# Mutating an antibody Fv against a TIGR00725 family protein

The target was a TIGR00725 family protein, whose residues carry no prefix here: MQVGVIGSGSCYDDVCEFAFRLGQLLAERGCVVINGGLGGVMEAVSRGVSSRGGVAIGIVPGKDRRDANPYCKYVIATNMGHARNMIIVHSSDVLVAVGGGYGTVSEMAIALKEGKRVVAYKPAVKLEGLIVVKTPEEAVSKALEGLE

The starting Fv, with heavy (H:) and light (L:) chains each numbered sequentially, was: VH: QVQLQQSDAELVKPGASVKISCKASGYTSTNYILHWVKQKPEQGLEWIGYIVQSHDRLKYNEKFKGKATLTADKSSSTAYMQLNSLTSEDSAVYFCKMEPLQYWGQGTTLTVSS VL: DIVMTQSQKFMSTSLGNRVSVTCKASQNVFDALAWFQQKPGQSPKTLIYSATKRQSGVPDRFTGSGSGTDFTLTINNVQSEDLAEYFCQQYFSIRLTFGGGTKLEIK

Folding the sequences together gives this model.
């Protein structure tokens, strides 16, 4: 199961804590976590995955794998800038959005248009079809429901 | 079984440089974080920095910037720490430590003696 | 930096007793905490990771508890080979930090 985790390149307080715990839980379920490989939510979820010996794949927008946070087990350098977000969506069986701004909203919208399940914590906008959750445990339960 | 094998103890003069090695074996993943840690007798442990084995991303504790240089040889699964401009304050046991697995190297004793 | 505090520098006990070593973090580290043992002249050996999980090959008399900022290593049925120094270590931040250690003496 490949789970895409999307969110801002910066995060604070409850958003960071959510991302970290989400990463731990996904790793415990044997999921591979796909993310953008940079800071903020991407780093927090990757740290959570790594703390459990799991696999986080960072798909970075630049040409240098060294741009990735240190917790990504594998790094794909794309040199595609924002276009790399489509790789995250298409490489994921399900997505979990953690806070975020316009970039996260665009990824959620693309994923929903592609017919993929999107679970969201504190989404910036309410899109029809989102599964909004309040805890990382609920996020994993909803993300994996019927897909294991 | 995962093992981190470090190079032998070193006895060096002040002002010299030394390069300590740490070779990983028994671990099939090519991506791991390798930390370096300093311990003086009867004192605590002090983090020096890390290097990601597969792609050389690294960061130093500010105290060791300029003192330590971390490198990795991907083909041999070996990481290196070079310590420069040695003084008696650099005499310690130096450990490598793997993450996400929590294995320690056996340590390399460095003695800087005039 | 995340400061890890072990307020007990020395502890003394008898064979078969139960002892607890405590560790406080200066901020929430969730369960990203390890306990390791170091015997005189030897390298560290990880006992507990993720605050509560035993590393492979570690006897079940070693248990970890706690989360967030307060953590405890409990040694049940203390054996003579448990003479060592015990450290906590957080790995929530990539900048690893360590407790000052607790030396266990067995009478």
């Amino acid at each position: 199961m490949q789970v895409g985790v999307i969110g801002s390149g910066s995060c604070y307080d409850d958003v960071c804590e959510f991302a970290f715990r989400l990463g731990q839980l996904l790793a415990e379920r044997g999921c591979v976590v796909i993310n953008g490989g940079l800071g903020g939510v991407m780093e927090a979820v990757s740290r959570g995955v790594s703390s459990r010996g799991g696999v986080a794949i960072g798909i970075v927008p630049g040409k240098d794998r060294r741009d990735a946070n240190p917790y990504c087990k594998y790094v794909i350098a794309t040199n595609m800038g924002h276009a790399r977000n489509m790789i995250i969506v298409h490489s994921s069986d399900v997505l979990v959005a953690v806070g975020g701004g316009y970039g996260t909203v665009s990824e959620m919208a693309i994923a929903l248009k592609e017919g993929k399940r999107v679970v969201a914590y504190k989404p910036a906008v309410k899109l029809e079809g989102l599964i909004v959750v309040k805890t990382p445990e609920e996020a994993v339960s909803k993300a994996l429901e019927g897909l294991e | 079984q995962v093992q981190l094998q470090q190079s032998d103890a070193e006895l060096v003069k002040p002002g010299a440089s030394v390069k300590i090695s740490c070779k990983a074996s028994g671990y099939t993943s090519t991506n791991y974080i390798l930390h370096w840690v300093k311990q003086k007798p009867e004192q605590g442990l002090e983090w020096i920095g890390y290097i990601v084995q597969s792609h050389d991303r690294l960061k130093y504790n500010e105290k060791f910037k300029g003192k330590a240089t971390l490198t990795a040889d991907k083909s041999s699964s070996t990481a290196y720490m070079q310590l420069n401009s040695l003084t008696s304050e650099d005499s310690a046991v130096y450990f490598c430590k793997m993450e996400p697995l929590q294995y320690w190297g056996q340590g390399t004793t460095l003695t800087v003696s005039s | 930096d995340i400061v890890m505090t072990q307020s007990q520098k020395f502890m003394s006990t008898s064979l078969g007793n139960r002892v607890s070593v405590t560790c406080k973090a200066s901020q929430n580290v969730f369960d990203a905490l390890a306990w390791f043992q170091q015997k005189p002249g030897q390298s560290p050996k990880t006992l507990i990771y993720s605050a509560t999980k035993r590393q492979s090959g570690v006897p079940d008399r070693f248990t970890g508890s706690g989360s967030g900022t307060d953590f405890t290593l409990t040694i049940n049925n203390v054996q003579s080979e448990d003479l060592a120094e015990y450290f906590c270590q957080q790995y929530f931040s990539i900048r690893l930090t360590f407790g000052g250690g607790t030396k266990l003496e067995i009478k």

All structures and binding outcomes described here were predicted by computation, not measured.

## Round 1: H:S29D

The change was H:S29D, and the predicted verdict was stabilizing for binding. The serine in CDR-H1 had only grazed K73, on a target loop, whereas the aspartate formed a salt bridge with it. Pairing that lysine with a carboxylate probably accounted for the gain, and the variant became the parent sequence.

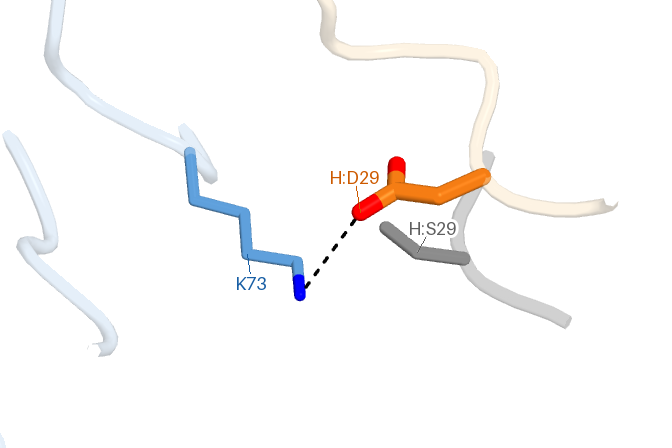
H:S29D beside K73, with the old side chain in gray, the new one in orange and the target in blue. These views use one predicted model apiece and draw its polar contacts as dashes; the description keeps to bonds found in a majority of the models.

## Round 2: L:F30N

With L:F30N, the binder was predicted to bind far less avidly. The CDR-L1 phenylalanine had lain against the helical residues E17 and F20; with asparagine, the complex could not be modelled reliably. A small polar amide was presumably a poor substitute for a ring next to F20. The mutation was dropped.

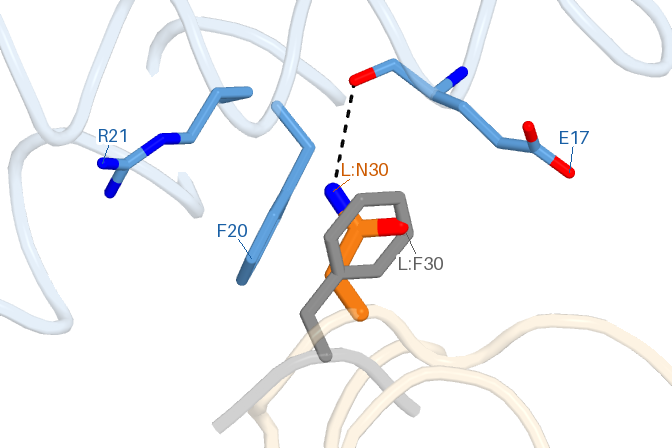
L:F30N with target residues E17, F20 and R21.

## Round 3: H:N31R/L:F92N

The short version for H:N31R/L:F92N: worse predicted binding. H:N31 in CDR-H1 had touched K73 and hydrogen-bonded to its backbone. The arginine instead reached R66, A68 and P70 and bonded to the backbone of N69 and C72. In CDR-L3, L:F92 had rested on F20 and R47, with a backbone hydrogen bond to R47, but the asparagine only brushed them.

The binder shifted, gaining a few contacts elsewhere but losing the H:D29 salt bridge and the hold of H:Y50 and H:V52 on P70. Neither mutation could be blamed individually, and neither was kept.

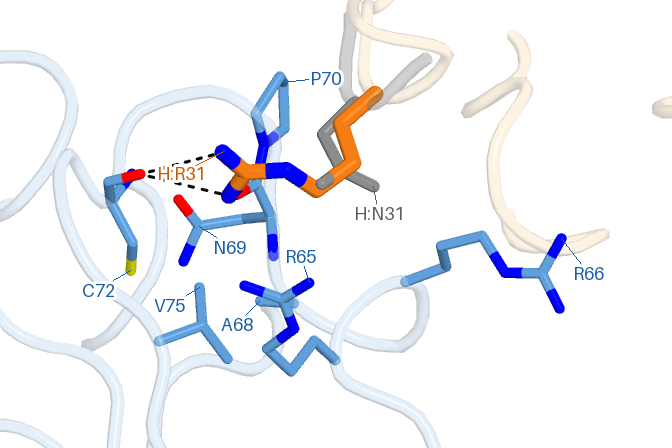
H:N31R near R66, A68, N69, P70 and C72, with the old binder superposed on the new pose.

## Round 4: L:F92Y

According to the prediction, L:F92Y made the binder better at holding the target. Tyrosine preserved the ring's contacts with F20 and R47 and the backbone hydrogen bond, while H:H55 in CDR-H2 picked up a contact with R65. The hydroxyl had no evident partner, so the local contacts did not explain the gain. L:Y92 joined the parent sequence.

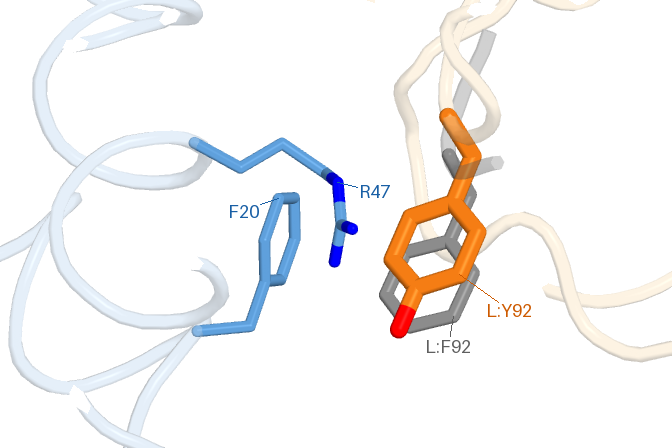
L:F92Y with target residues F20 and R47.

## Round 5: H:I33N

For H:I33N, the computed verdict was strongly destabilizing for binding. The CDR-H1 isoleucine had sat against P70 and Y71, and the variant gave no trustworthy binding mode. Proline and tyrosine rings offer largely nonpolar surfaces, where an amide would probably shed water without finding replacement hydrogen bonds. H:I33 stayed.

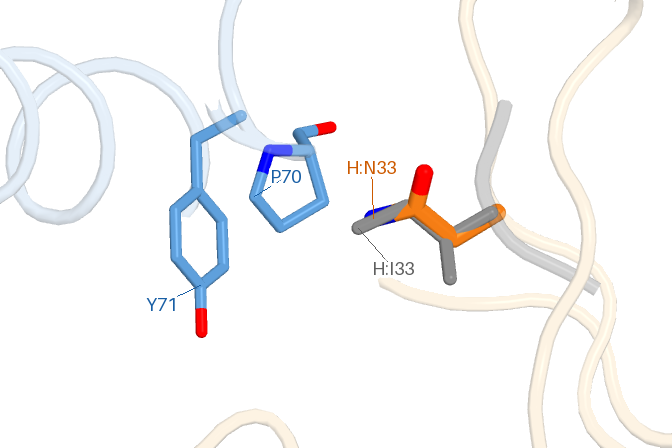
H:I33N next to P70 and Y71, with the variant superposed on the earlier pose.

## Round 6: H:H55Y

With H:H55Y, the binder was expected to bind more avidly. Histidine had contacted only R65. Tyrosine kept that contact, added V75 on a target strand, and hydrogen-bonded to the backbone of N69 and C72. Its longer reach seemed to let the ring cover nonpolar surface while the hydroxyl met the loop's main chain. The mutation was carried forward.

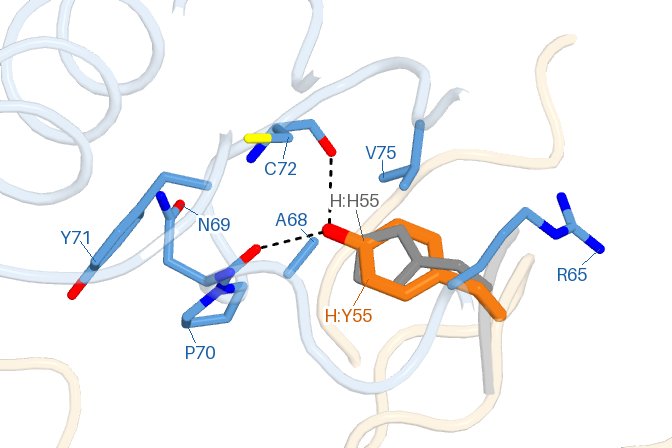
H:H55Y among target residues including R65, N69, C72 and V75.

## Round 7: H:V52T

In short, H:V52T gave worse predicted binding. Threonine touched P70 from CDR-H2 just as valine had, though H:D56 lost its contact with R66. Swapping a methyl for a hydroxyl may have suited the proline less well in this setting, but the contacts gave no clear explanation. The parent sequence was unchanged.

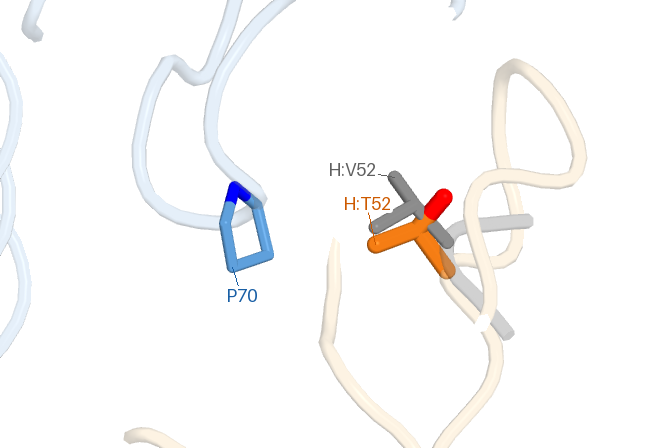
H:V52T beside target residue P70.

## Round 8: H:Y55Q/L:F30V

According to the prediction, H:Y55Q/L:F30V made the binder worse at holding the target. Glutamine gave up the tyrosine's contacts and merely skimmed R66. Nearby, H:R57 moved its backbone hydrogen bonds from R66 and A68 to N69 and C72, and H:D56 let go of R66.

On the light chain, valine still touched E17 and F20, and L:N28 gained a hydrogen bond to E17. Unlike asparagine, this smaller nonpolar residue was compatible with a defined complex, though its own effect was not isolated. Both mutations were discarded.

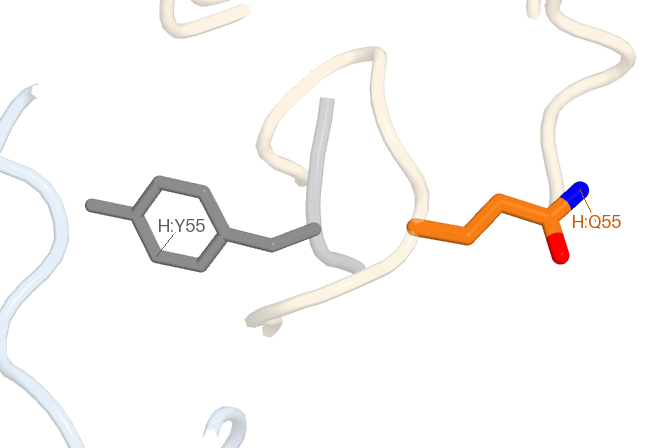
H:Y55Q, with the old binder superposed on the new pose and no target residue near enough to draw.

## Round 9: H:V52W

The predicted verdict on H:V52W was strongly destabilizing for binding. Valine had fitted against P70, but with tryptophan no dependable placement emerged. The indole was probably too bulky for a position so close to the target loop, and it was not retained.

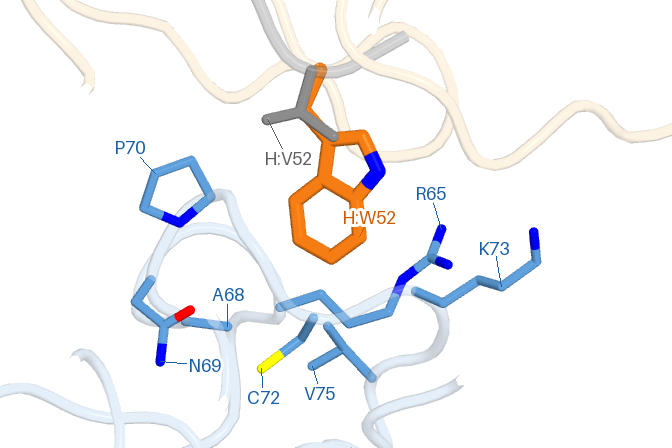
H:V52W near P70 and neighbors including N69, C72 and K73, with the variant superposed on the earlier pose.

## Round 10: H:Y55Q

With H:Y55Q alone, the binder was predicted to bind less avidly. A hydrogen bond to the K73 backbone replaced the tyrosine's contacts with R65, V75, N69 and C72, and H:D56 and H:R57 rearranged as in round 8. This mutation was thus sufficient for a loss without L:F30V. Since H:R57 took over the bonds to N69 and C72, the missing ring surface was a plausible cause. H:Y55 remained.

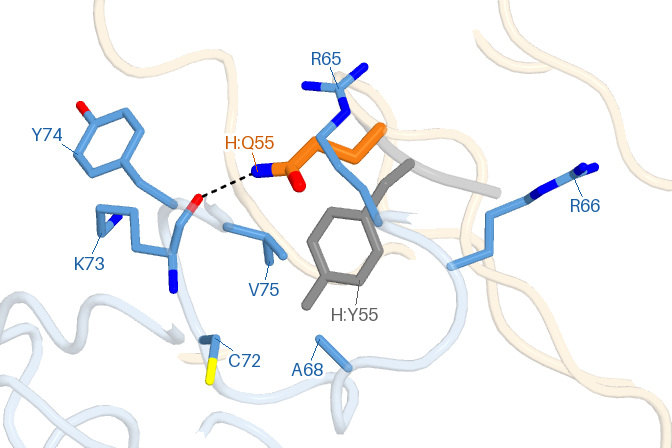
H:Y55Q with target residues including R65, K73 and V75.

## Round 11: H:N31H/H:V52T

The short version for H:N31H/H:V52T: better predicted binding. H:N31 had touched K73 and Y74 and bonded to the K73 backbone. Histidine lay along Y71, C72 and K73 and bonded to the P70 backbone, while threonine kept valine's contact with P70.

The binder also shifted. H:D29 traded its salt bridge for a backbone hydrogen bond to K73, and H:R57 gained contact with P70 and a bond to the N69 backbone. H:Y55 lost both R65 and its bond to N69. Because H:V52T alone had been unfavorable, the histidine may have driven the gain, but it was never tested separately and the two could have cooperated. Both entered the parent sequence.

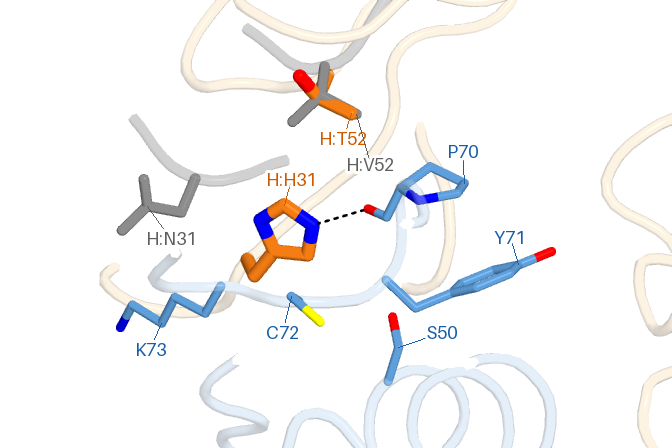
H:N31H/H:V52T near P70, Y71, C72 and K73, with the old binder superposed on the new pose.

## Round 12: H:H31F

According to the prediction, H:H31F left the binder about as good at holding the target. Phenylalanine covered Y71, C72 and K73 as histidine had, but could not hydrogen-bond to P70. This suggested that a flat ring along the loop mattered more than that bond. The parent sequence kept H:H31.

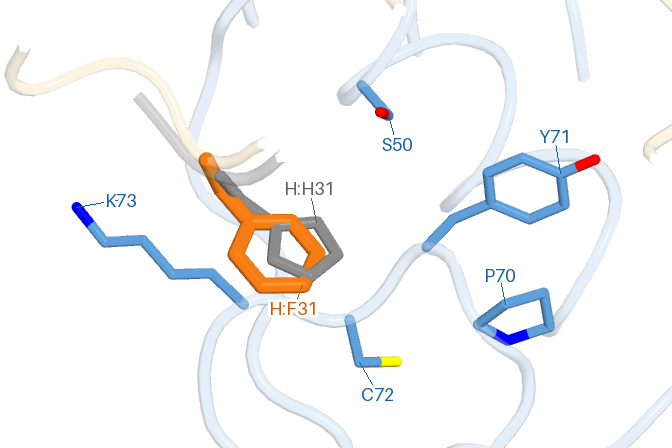
H:H31F with target residues including P70, Y71, C72 and K73.

## Round 13: H:R57Y

For H:R57Y, the computed verdict was strongly destabilizing for binding. The CDR-H2 arginine had stretched across R66, A68 and P70 and bonded to the backbone of N69 and C72; tyrosine kept only P70. H:Y55 gained contact with V75, but H:D29 lost its bond to K73 and H:H31 lost Y71. A rigid phenol probably could not replace a flexible guanidinium group able to donate to several carbonyls at once. The arginine stayed.

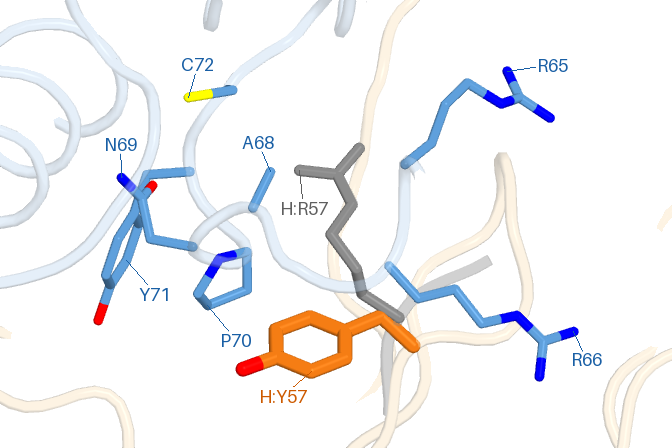
H:R57Y with target residues including R66, A68, N69, P70 and C72.

## Round 14: H:D56K

With H:D56K, the binder was expected to bind much as before. The CDR-H2 aspartate had only grazed R65 and R66, and the lysine only grazed R66. Other contacts were exchanged: the H:D29 salt bridge returned, for instance, while H:R57 lost R66. Tolerance of a charge reversal near two arginines suggested a peripheral, solvated position. The mutation was not adopted.

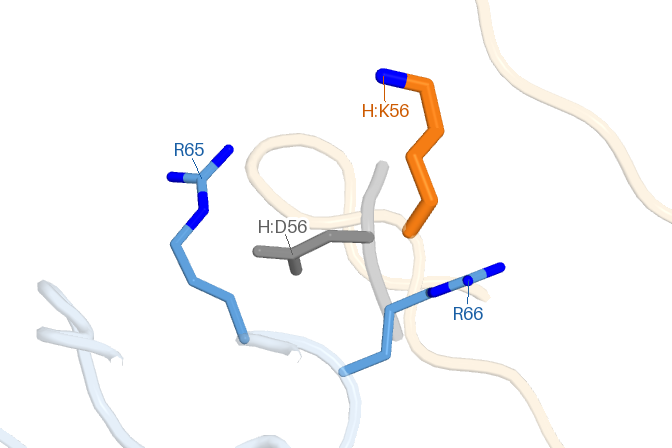
H:D56K near target residues R65 and R66.

## Round 15: L:D31E

In short, L:D31E gave far worse predicted binding. The CDR-L1 aspartate had hydrogen-bonded to Q24 and formed a salt bridge with R52, both on helices. Glutamate made no consistent contact with the target. With the charge unchanged, the extra methylene presumably put the carboxylate out of register with its partners. L:D31 was retained.

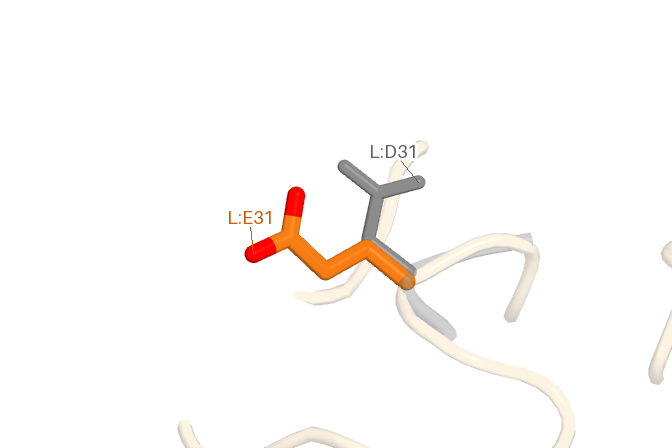
L:D31E, with the old binder superposed on the new pose and no target residue near enough to draw.

## The resulting design

The best design came from round 11 and carried H:S29D/H:N31H/H:V52T/H:H55Y/L:F92Y. It had a confidently modelled interface and was predicted to bind far better than the starting Fv.

Its sequence was: VH: QVQLQQSDAELVKPGASVKISCKASGYTDTHYILHWVKQKPEQGLEWIGYITQSYDRLKYNEKFKGKATLTADKSSSTAYMQLNSLTSEDSAVYFCKMEPLQYWGQGTTLTVSS VL: DIVMTQSQKFMSTSLGNRVSVTCKASQNVFDALAWFQQKPGQSPKTLIYSATKRQSGVPDRFTGSGSGTDFTLTINNVQSEDLAEYFCQQYYSIRLTFGGGTKLEIK

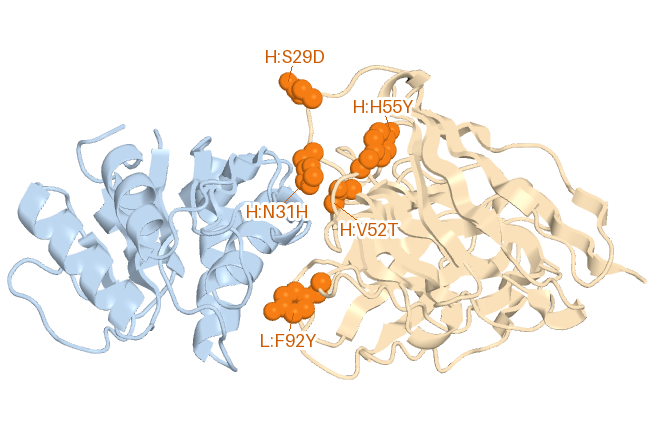
The whole final complex, with the target in pale blue, the binder in pale orange and side chains that differ from the start as orange spheres.

## What the predictions favored

On the target loop from A68 to K73, the predictions favored covering the rings of P70 and Y71 and hydrogen-bonding to the main chain. That meant nonpolar H:I33, arginine at H:57, a compact residue at H:52 and, alongside H:T52, histidine or phenylalanine at H:31. H:Y50 and L:I94 also contacted this loop but were never varied. Aspartate at H:29 and tyrosine at H:55 helped when introduced, although their original interactions did not all survive the later shift. H:56 accepted either charge.

On the helices, the favored arrangement put nonpolar L:F30 and an aromatic L:92, preferably tyrosine, against F20, with aspartate at L:31 meeting Q24 and R52. L:K53 lay close to the like-charged R52, an untested possible liability.

The predictions most clearly disfavored asparagine on the nonpolar patches at H:33 and L:30, tryptophan's bulk at H:52, tyrosine in place of H:R57, and lengthening L:D31 by even one carbon.